A phenylalanine in a short loop, next to a methionine, is the most distinctive residue of this site on a bacterial TfoX N-terminal domain-containing protein. The site also includes a tryptophan near the N-terminus, more methionines and a patch of mixed charge. All structures and binding outcomes described here were computed, not measured.

Target sequence: MPWKKASPSLIELLEKTVVKYPCDRRFMFGSPTFFINNNMFAGVHQDTVILRLSEADRQRIYARYPDVKPFTPMAGRPMKEYAALPENIVKNAAVFGEWLGRSFDFTRSLPPKKSGRKK

Starting nanobody, numbered sequentially along its chain like the target: QVQLVESGGGMVQPGGSLRLSCAASGFTFSKYPMSWVRRAPGKGPEWVSTISGGGGSTSYADSVKGRFTISRDNAKNTLYLQMNSLKPEDTALYYCATLTYTDDDMKEHWGQGTQVTVSS

In silico complex, binder last:
Amino acid sequence: MPWKKASPSLIELLEKTVVKYPCDRRFMFGSPTFFINNNMFAGVHQDTVILRLSEADRQRIYARYPDVKPFTPMAGRPMKEYAALPENIVKNAAVFGEWLGRSFDFTRSLPPKKSGRKK
Amino acid sequence: QVQLVESGGGMVQPGGSLRLSCAASGFTFSKYPMSWVRRAPGKGPEWVSTISGGGGSTSYADSVKGRFTISRDNAKNTLYLQMNSLKPEDTALYYCATLTYTDDDMKEHWGQGTQVTVSS
């Protein structure tokens, strides 16, 4: 699958929604990606917003929203801790805000990752 | 640890050709798509081309379609960019790049780049 640029509309929606959360913003292939204590929790990959979620919340979001799938950057090889939210879910501000908040709360509870921190 | 080392850059006249190489190590090369990205003086990075892990799918920026060909040799862990019909606007530092990941983390990897200069 050829690499695609991250959706500008999803970048805008994510940046607008994440502004209230204290986190570190970094760029990966020109797309903003958000970290807490060197743990990634949110970003944009092509046509989805990815969110790191607890196992319980992953099970809940998949059951409640059939269009949300495990994030699978390459076929057959998911990043198990991340859910991929398509635009129709992300543009629902109440739903997206709720799940971004859950992602933030989960990820800030994790131990900081080791040295090698990036700006 | 991932290493990407580009080579094959140089100075060439408009209409000329160059072939870039990128030697990869520290990861399972054939599992990951690879990209060429360039940075012209005073500008941000511009995506050029991407090839799938197996080599069966390629894509190109509009500015290089029909002139550049991406390829890979998975037995030699080497990525290539054949650049034909070069133009002054192709002048840039050319990087190979990839994204590796685990269940919870992603990391982008870039080489140091190889300079391509197209001048009349």

At the start, binder Ala97, Leu99 and Glu108 in CDR3 lay against that phenylalanine, Phe29. Binder Tyr101 and Met106 reached the methionines, while Asp104 and Asp105 both formed salt bridges with target Lys113. Binder Trp47 and Thr50 met target Trp3.

## Variant 1

Lys31Arg+Asp104Ser ranked better than the start and became the running best. In CDR3, Ser104 gave up the aspartate's salt bridges to target Arg52 and Lys113 but kept its backbone hydrogen bond to Tyr82. It also removed a negative charge from beside target Glu81, a relief that may have outweighed those losses. Arg31 in CDR1 sat near the like-charged target Arg77, and its contribution could not be separated.

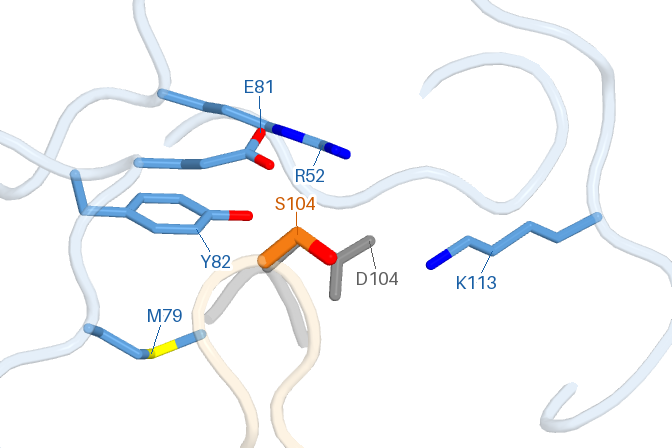
Asp104Ser, with the old side chain gray, the new one orange, and target residues including Arg52, Glu81 and Lys113 blue. Here and below, any dashes link polar atoms that lie close in one sampled model; only those that persist from model to model count as bonds in the text.

## Variant 2

With Tyr101Phe+Ser104Gly, computed binding went down sharply from the running best. Tyr101 had rested on target Pro73, Met74, Arg77 and Met79, hydrogen bonding to the backbone of Met74 and Arg77. The variant could not be placed reliably, so any harm from the missing hydroxyl or a more flexible CDR3 remained conjecture.

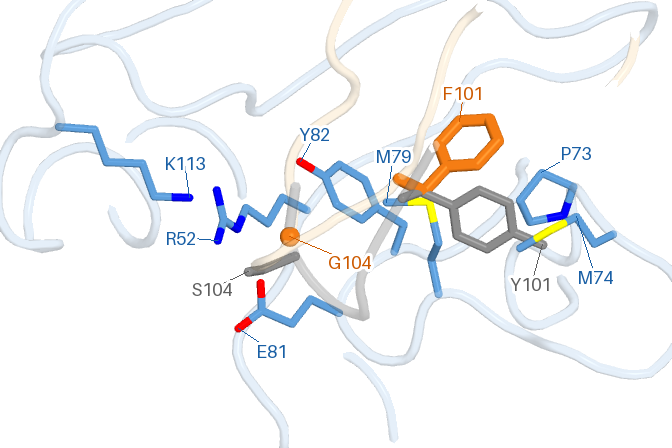
Tyr101Phe+Ser104Gly with target Pro73, Met74, Met79 and Glu81.

## Variant 3

Tyr101Gly+Ser104Arg ranked far worse. Again, no trustworthy arrangement of the complex emerged. Glycine removed the whole ring that had covered target Pro73, Met74 and Met79, a plausible cost, though there were no new contacts to check it against.

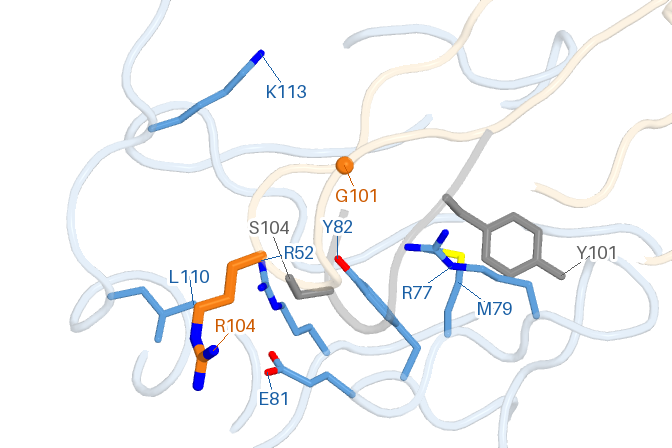
Tyr101Gly+Ser104Arg with target Arg52, Arg77, Met79 and Glu81.

## Variant 4

Two CDR3 leucines, Tyr101Leu+Ser104Leu, sent computed binding far down. The binder's placement was once more uncertain. Leucine is hydrophobic but lacks tyrosine's flat ring and hydroxyl, and at 104 it would put a nonpolar group among the target's charges. Either could have mattered.

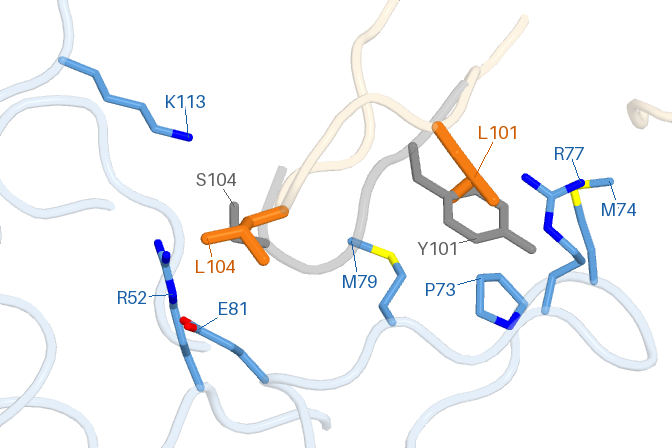
Tyr101Leu+Ser104Leu with target Pro73, Met74, Arg77 and Glu81.

## Variant 5

Computed binding went up with Tyr32His+Pro33Ala+Thr50Ile, and all three mutations were carried forward. In CDR1, His32 stayed on target Met74 but lost the tyrosine's hydrogen bond to Arg77, and Ala33 met target Trp3 where proline had touched Met1 and Met74. In CDR2, Thr50 had only grazed target Met1, whereas Ile50 lay against both Trp3 and Phe29.

The binder also shifted: its Ser35 and framework Trp47 left target Trp3 for Phe29, with Trp47 reaching Phe27 as well. A better hydrophobic seat for these rings may explain the gain.

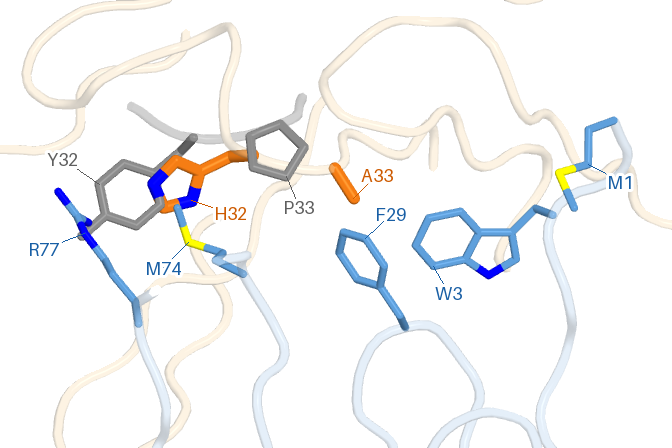
Tyr32His+Pro33Ala with target Trp3, Phe29, Met74 and Arg77.

## Variant 6

Arg31Ser+Thr58Ser+Ser104Tyr ranked far worse than the new running best. Ser31 lost the arginine's hydrogen bond to the backbone of target Ala75 and most of its contact with Met74. In CDR2, Ser58 no longer paired its backbone with that of target Trp3. Tyr104 added packing against target Arg52, apparently too little to compensate, and binder Ile50 came away from target Phe29.

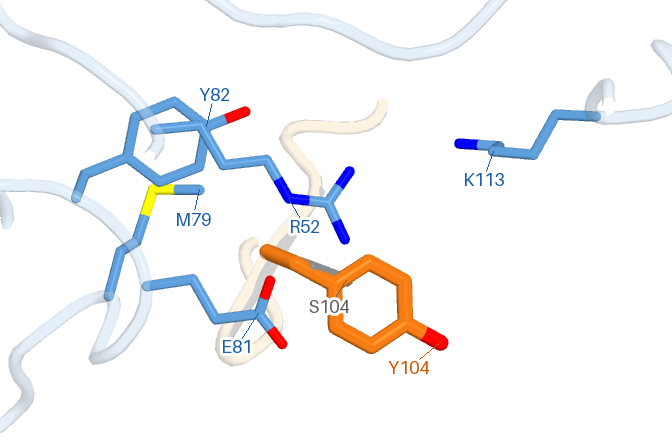
Ser104Tyr with target Arg52, Glu81 and Tyr82.

## Variant 7

After Ala97Leu+Ser104Glu, computed binding went down. Leu97 made fuller contact with target Phe29 than alanine had, but Glu104 returned a negative charge to the vicinity of target Glu81. That repulsion may have contributed, as may the separation of binder Ala33 from target Trp3 and of binder Trp47 from target Phe27.

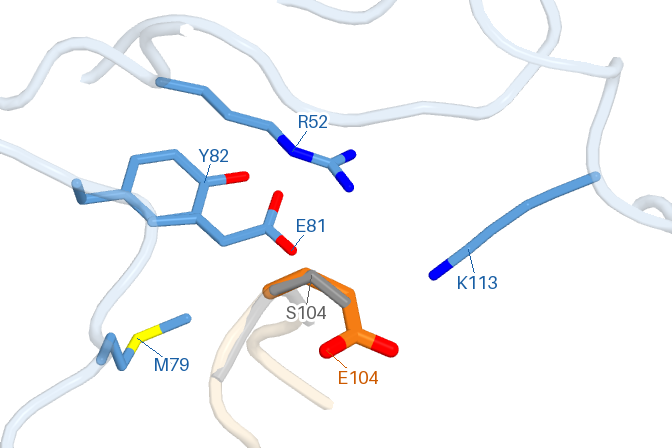
Ser104Glu with target Arg52, Glu81 and Lys113.

## Variant 8

The CDR2 pair Ile50Phe+Ser59Ile ranked much worse. Both positions still touched target Trp3, but Phe50 lacked isoleucine's contact with Phe29, and binder Trp47 lost target Phe27 and Gly30. The larger side chains probably fitted this surface poorly despite being hydrophobic.

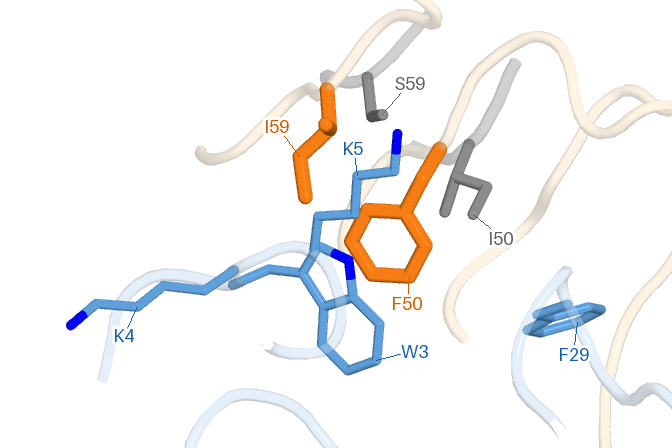
Ile50Phe+Ser59Ile with target Trp3, Lys4, Lys5 and Phe29.

## Variant 9

Ser52Gly+Lys107Ile ranked better and took over as the running best. Gly52 in CDR2 only brushed target Trp3, against which serine had packed. Ile107 in CDR3 made glancing contact with target Met28, where lysine had had no steady partner. These small changes did not explain the gain.

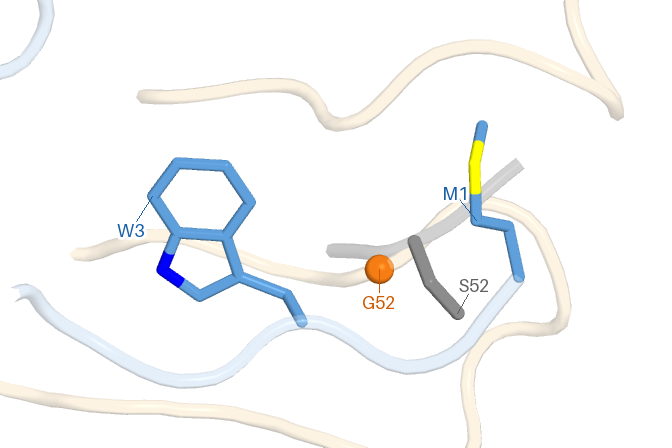
Ser52Gly with target Met1 and Trp3.

## Variant 10

Computed binding went down steeply with Ser35Leu+Leu99Tyr+Asp103Asn. The bulkier Leu35 and Tyr99 both stayed on target Phe29, but binder Trp47 lost that ring and its neighbor Gly30, suggesting crowding. Asn103 still engaged target Lys80 and Glu81. Hydrogen bonds regained between binder Tyr101 and the target backbone did not rescue the variant.

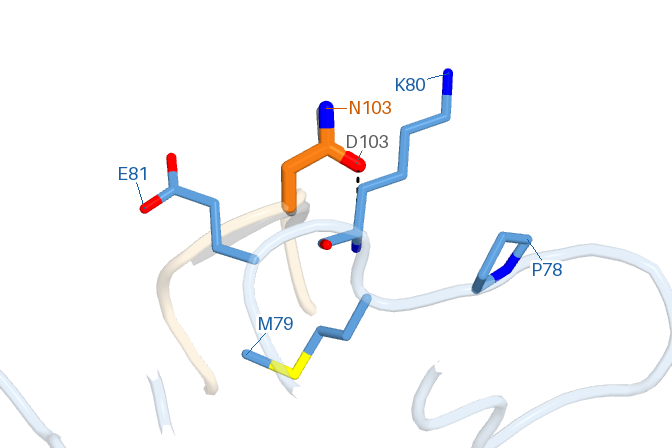
Asp103Asn with target Pro78, Met79, Lys80 and Glu81.

## Variant 11

Ile50Thr+Ser104Asp, which restored two starting residues, ranked worse. Thr50 kept target Trp3 but not Phe29, and binder Trp47 lost target Phe27. Asp104 replaced serine's hydrogen bond to target Lys113 with salt bridges to Arg52 and Lys113, again close to Glu81. The added ion pairs seemingly could not offset the lost packing and the nearby like charge.

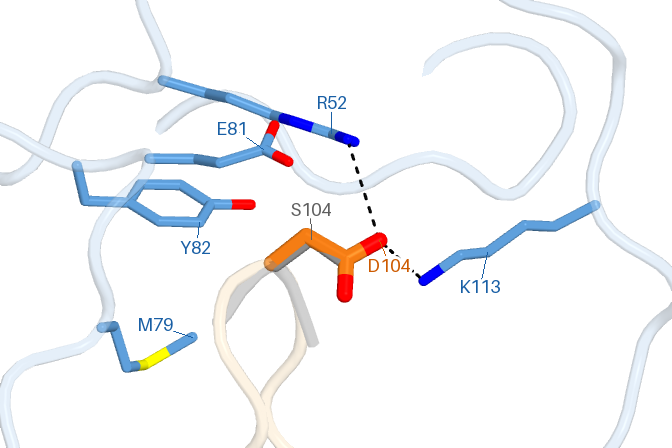
Ser104Asp with target Arg52, Glu81 and Lys113.

## Variant 12

Three CDR3 mutations, Asp103Tyr+Met106Tyr+Glu108Val, took computed binding far down. Tyr103 lost its backbone pairing with target Glu81, and Val108 could not make glutamate's hydrogen bond to the backbone of target Phe29. Tyr106 kept target Met40 but exchanged Met28 and Phe71 for Thr33 and Phe35, perhaps because a rigid ring could not follow methionine's path.

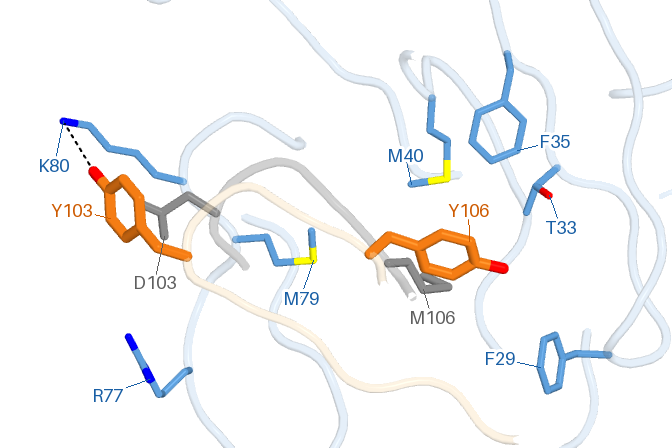
Asp103Tyr+Met106Tyr with target Thr33, Phe35, Met40 and Lys80.

## Variant 13

Ile51Val+Gly53Met+Glu108Trp ranked far worse. Neither new CDR2 residue made lasting contact with the target. Trp108 covered target Met28 and Phe29 but forfeited the hydrogen bond to the Phe29 backbone, while binder Trp47 left target Phe27. The polar contact may have been worth more than the extra surface, although effects within CDR2 could not be excluded.

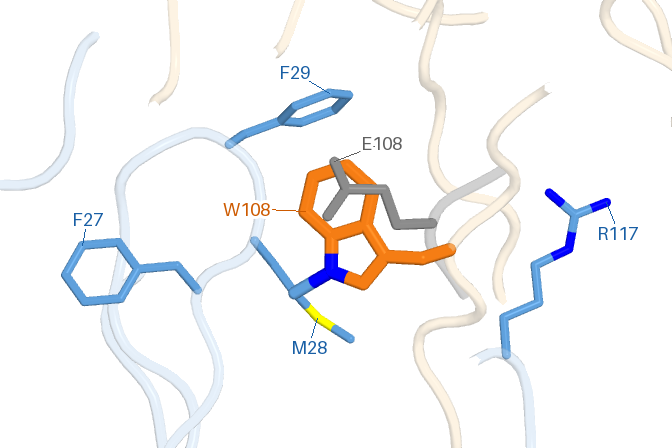
Glu108Trp with target Phe27, Met28 and Phe29.

## Variant 14

For Ser35Arg+Ser59Lys+Tyr101Phe, computed binding went down by a wide margin. Phe101 retained tyrosine's packing against target Pro73, Met74 and Met79, and Lys59 made closer contact with target Trp3. Arg35 put a long, charged side chain against target Phe29, and binder Trp47 lost target Phe27, Phe29 and Gly30. This disruption seemed a likelier cause than the missing hydroxyl.

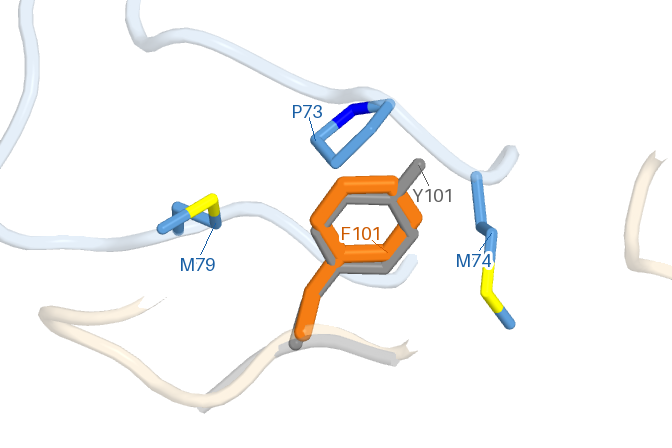
Tyr101Phe with target Pro73, Met74 and Met79.

## Variant 15

The adjacent CDR3 mutations Thr98Phe+Leu99Ile ranked worse. Phe98, like threonine, scarcely reached target Phe29. Ile99 kept that ring and added target Met28, but binder Glu108 stopped packing against Phe29 and binder Trp47 lost target Phe27. The altered shapes may have unsettled their neighbors.

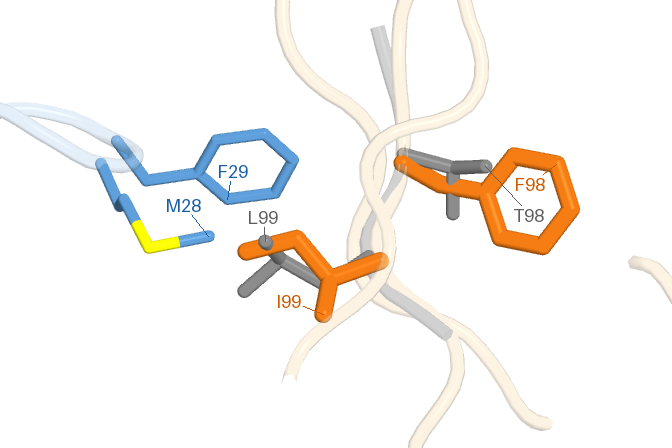
Thr98Phe+Leu99Ile with target Met28 and Phe29.

## Variant 16

Ala33Trp+Ser35Phe in CDR1 brought computed binding down sharply. The new rings kept the same target partners, Trp3 and Phe29 respectively. Binder Val37 and Ala97 gained contact with Phe29 while Ile50 lost it, and binder Trp47 traded target Phe27 and Gly30 for Trp3. The small side chains had probably left room that the interface needed.

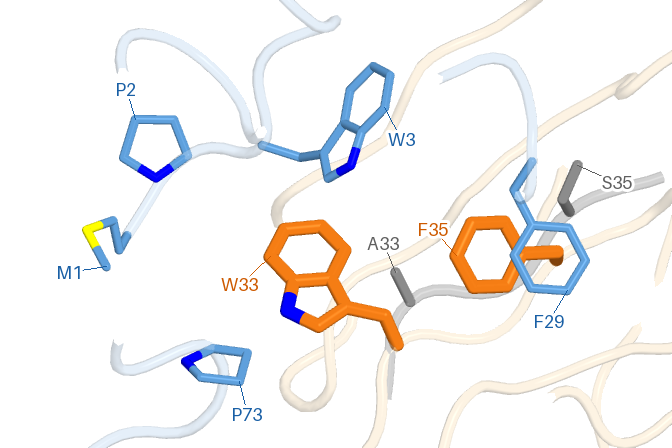
Ala33Trp+Ser35Phe with target Pro2, Trp3 and Phe29.

## Variant 17

Ile50Thr+Leu99Phe ranked much worse. Thr50 again failed to reach target Phe29. Phe99 added contact with target Met28, but binder Met106 lost both that residue and target Phe71, as though the larger ring had displaced it. Binder Trp47 also parted from target Phe27.

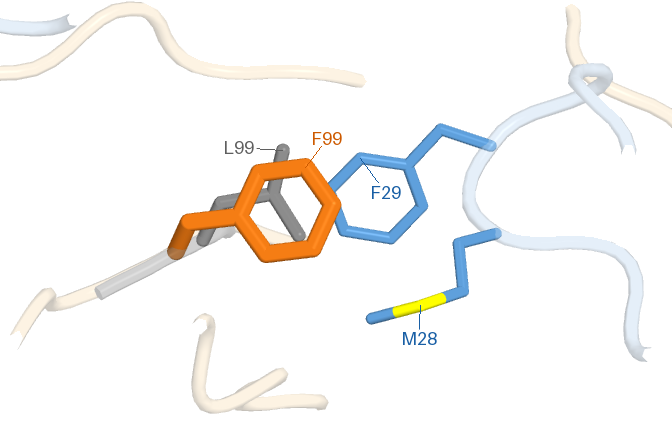
Leu99Phe with target Met28 and Phe29.

## Variant 18

Ser104Arg+Met106Ile left computed binding about level, and the running best stayed as it was. Arg104 formed a salt bridge with target Glu81, but approached the like-charged Arg52 and lost serine's hydrogen bond to Lys113. Ile106 held target Met28 and Met40 while swapping Phe71 for Met79. Gains and losses may have cancelled.

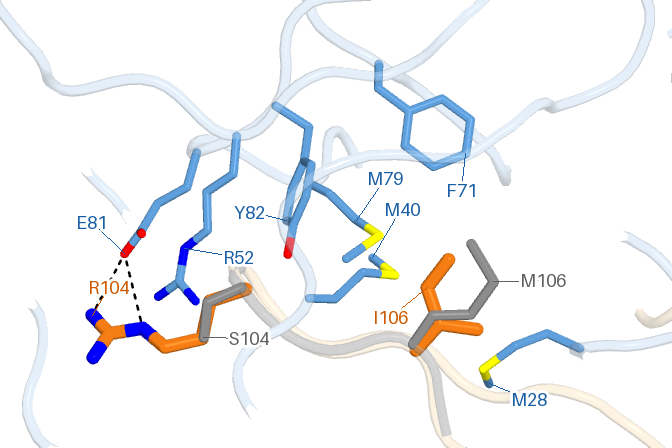
Ser104Arg+Met106Ile with target Met28, Met40, Arg52 and Glu81.

## Variant 19

With Leu99Gln+Ser104Asp, the design ranked far worse. Gln99 still touched target Phe29 but offered it a polar amide in place of a hydrocarbon, probably a poor exchange. Asp104 recovered its salt bridges along with its unfavorable neighbor, target Glu81. Packing was also lost between binder Met106 and target Phe71, and between binder Glu108 and target Phe29.

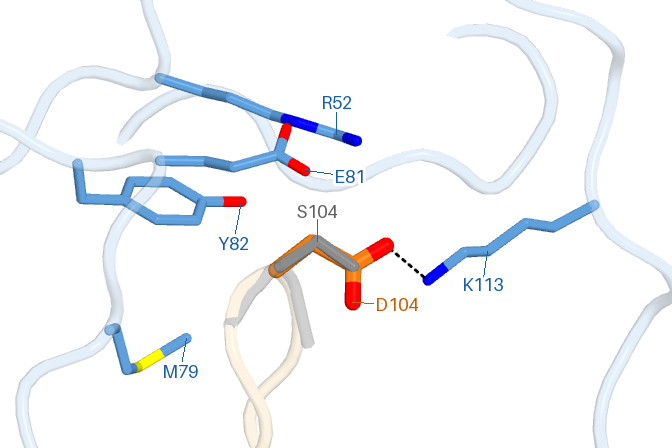
Ser104Asp with target Arg52, Glu81, Tyr82 and Lys113.

## What the target favored

The overall best was variant 9, which ranked far better than the start and carried Lys31Arg+Tyr32His+Pro33Ala+Thr50Ile+Ser52Gly+Asp104Ser+Lys107Ile. Its interface was predicted with confidence.

Final sequence: QVQLVESGGGMVQPGGSLRLSCAASGFTFSRHAMSWVRRAPGKGPEWVSIIGGGGGSTSYADSVKGRFTISRDNAKNTLYLQMNSLKPEDTALYYCATLTYTDSDMIEHWGQGTQVTVSS

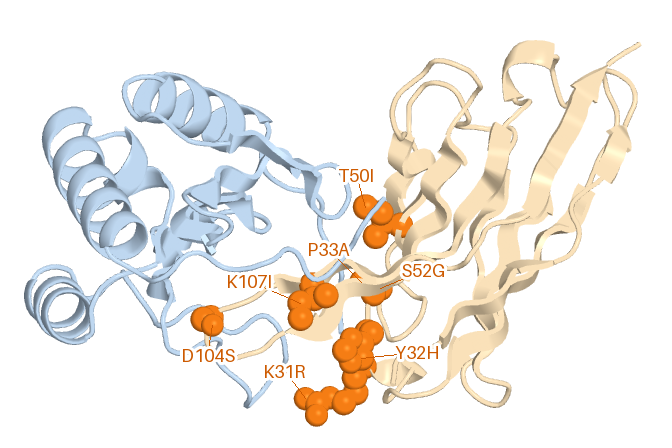
The whole final complex, with the target pale blue, the binder pale orange and the side chains that differ from the start as orange spheres.

Because mutations always came in groups, preferences at single positions were inferred. The predictions chiefly favored a close hydrophobic fit around target Phe29 and Trp3, supplied by binder Trp47, medium aliphatic side chains at 50 and 99, and small residues at 33 and 35. Many variants that ranked worse had pulled Trp47 off target Phe27.

Along CDR3, they favored tyrosine at 101 against target Pro73, Met74 and Met79, a nonaromatic hydrophobe at 106, and a glutamate at 108 hydrogen bonded to the target backbone. Binder Asp103 paired its backbone with target Lys80 and Glu81, and binder Asp105 formed a salt bridge with target Lys113. At 104, a small neutral serine suited the mixed charges, and arginine was tolerated alongside Ile106. In CDR1, Arg31 and His32 covered target Met74.

The predictions disfavored variants that added bulk at 33 or 35, put aromatic or polar residues at 50 or 99, replaced Tyr101 or Glu108, or placed an acid at 104, even when those variants gained packing or salt bridges.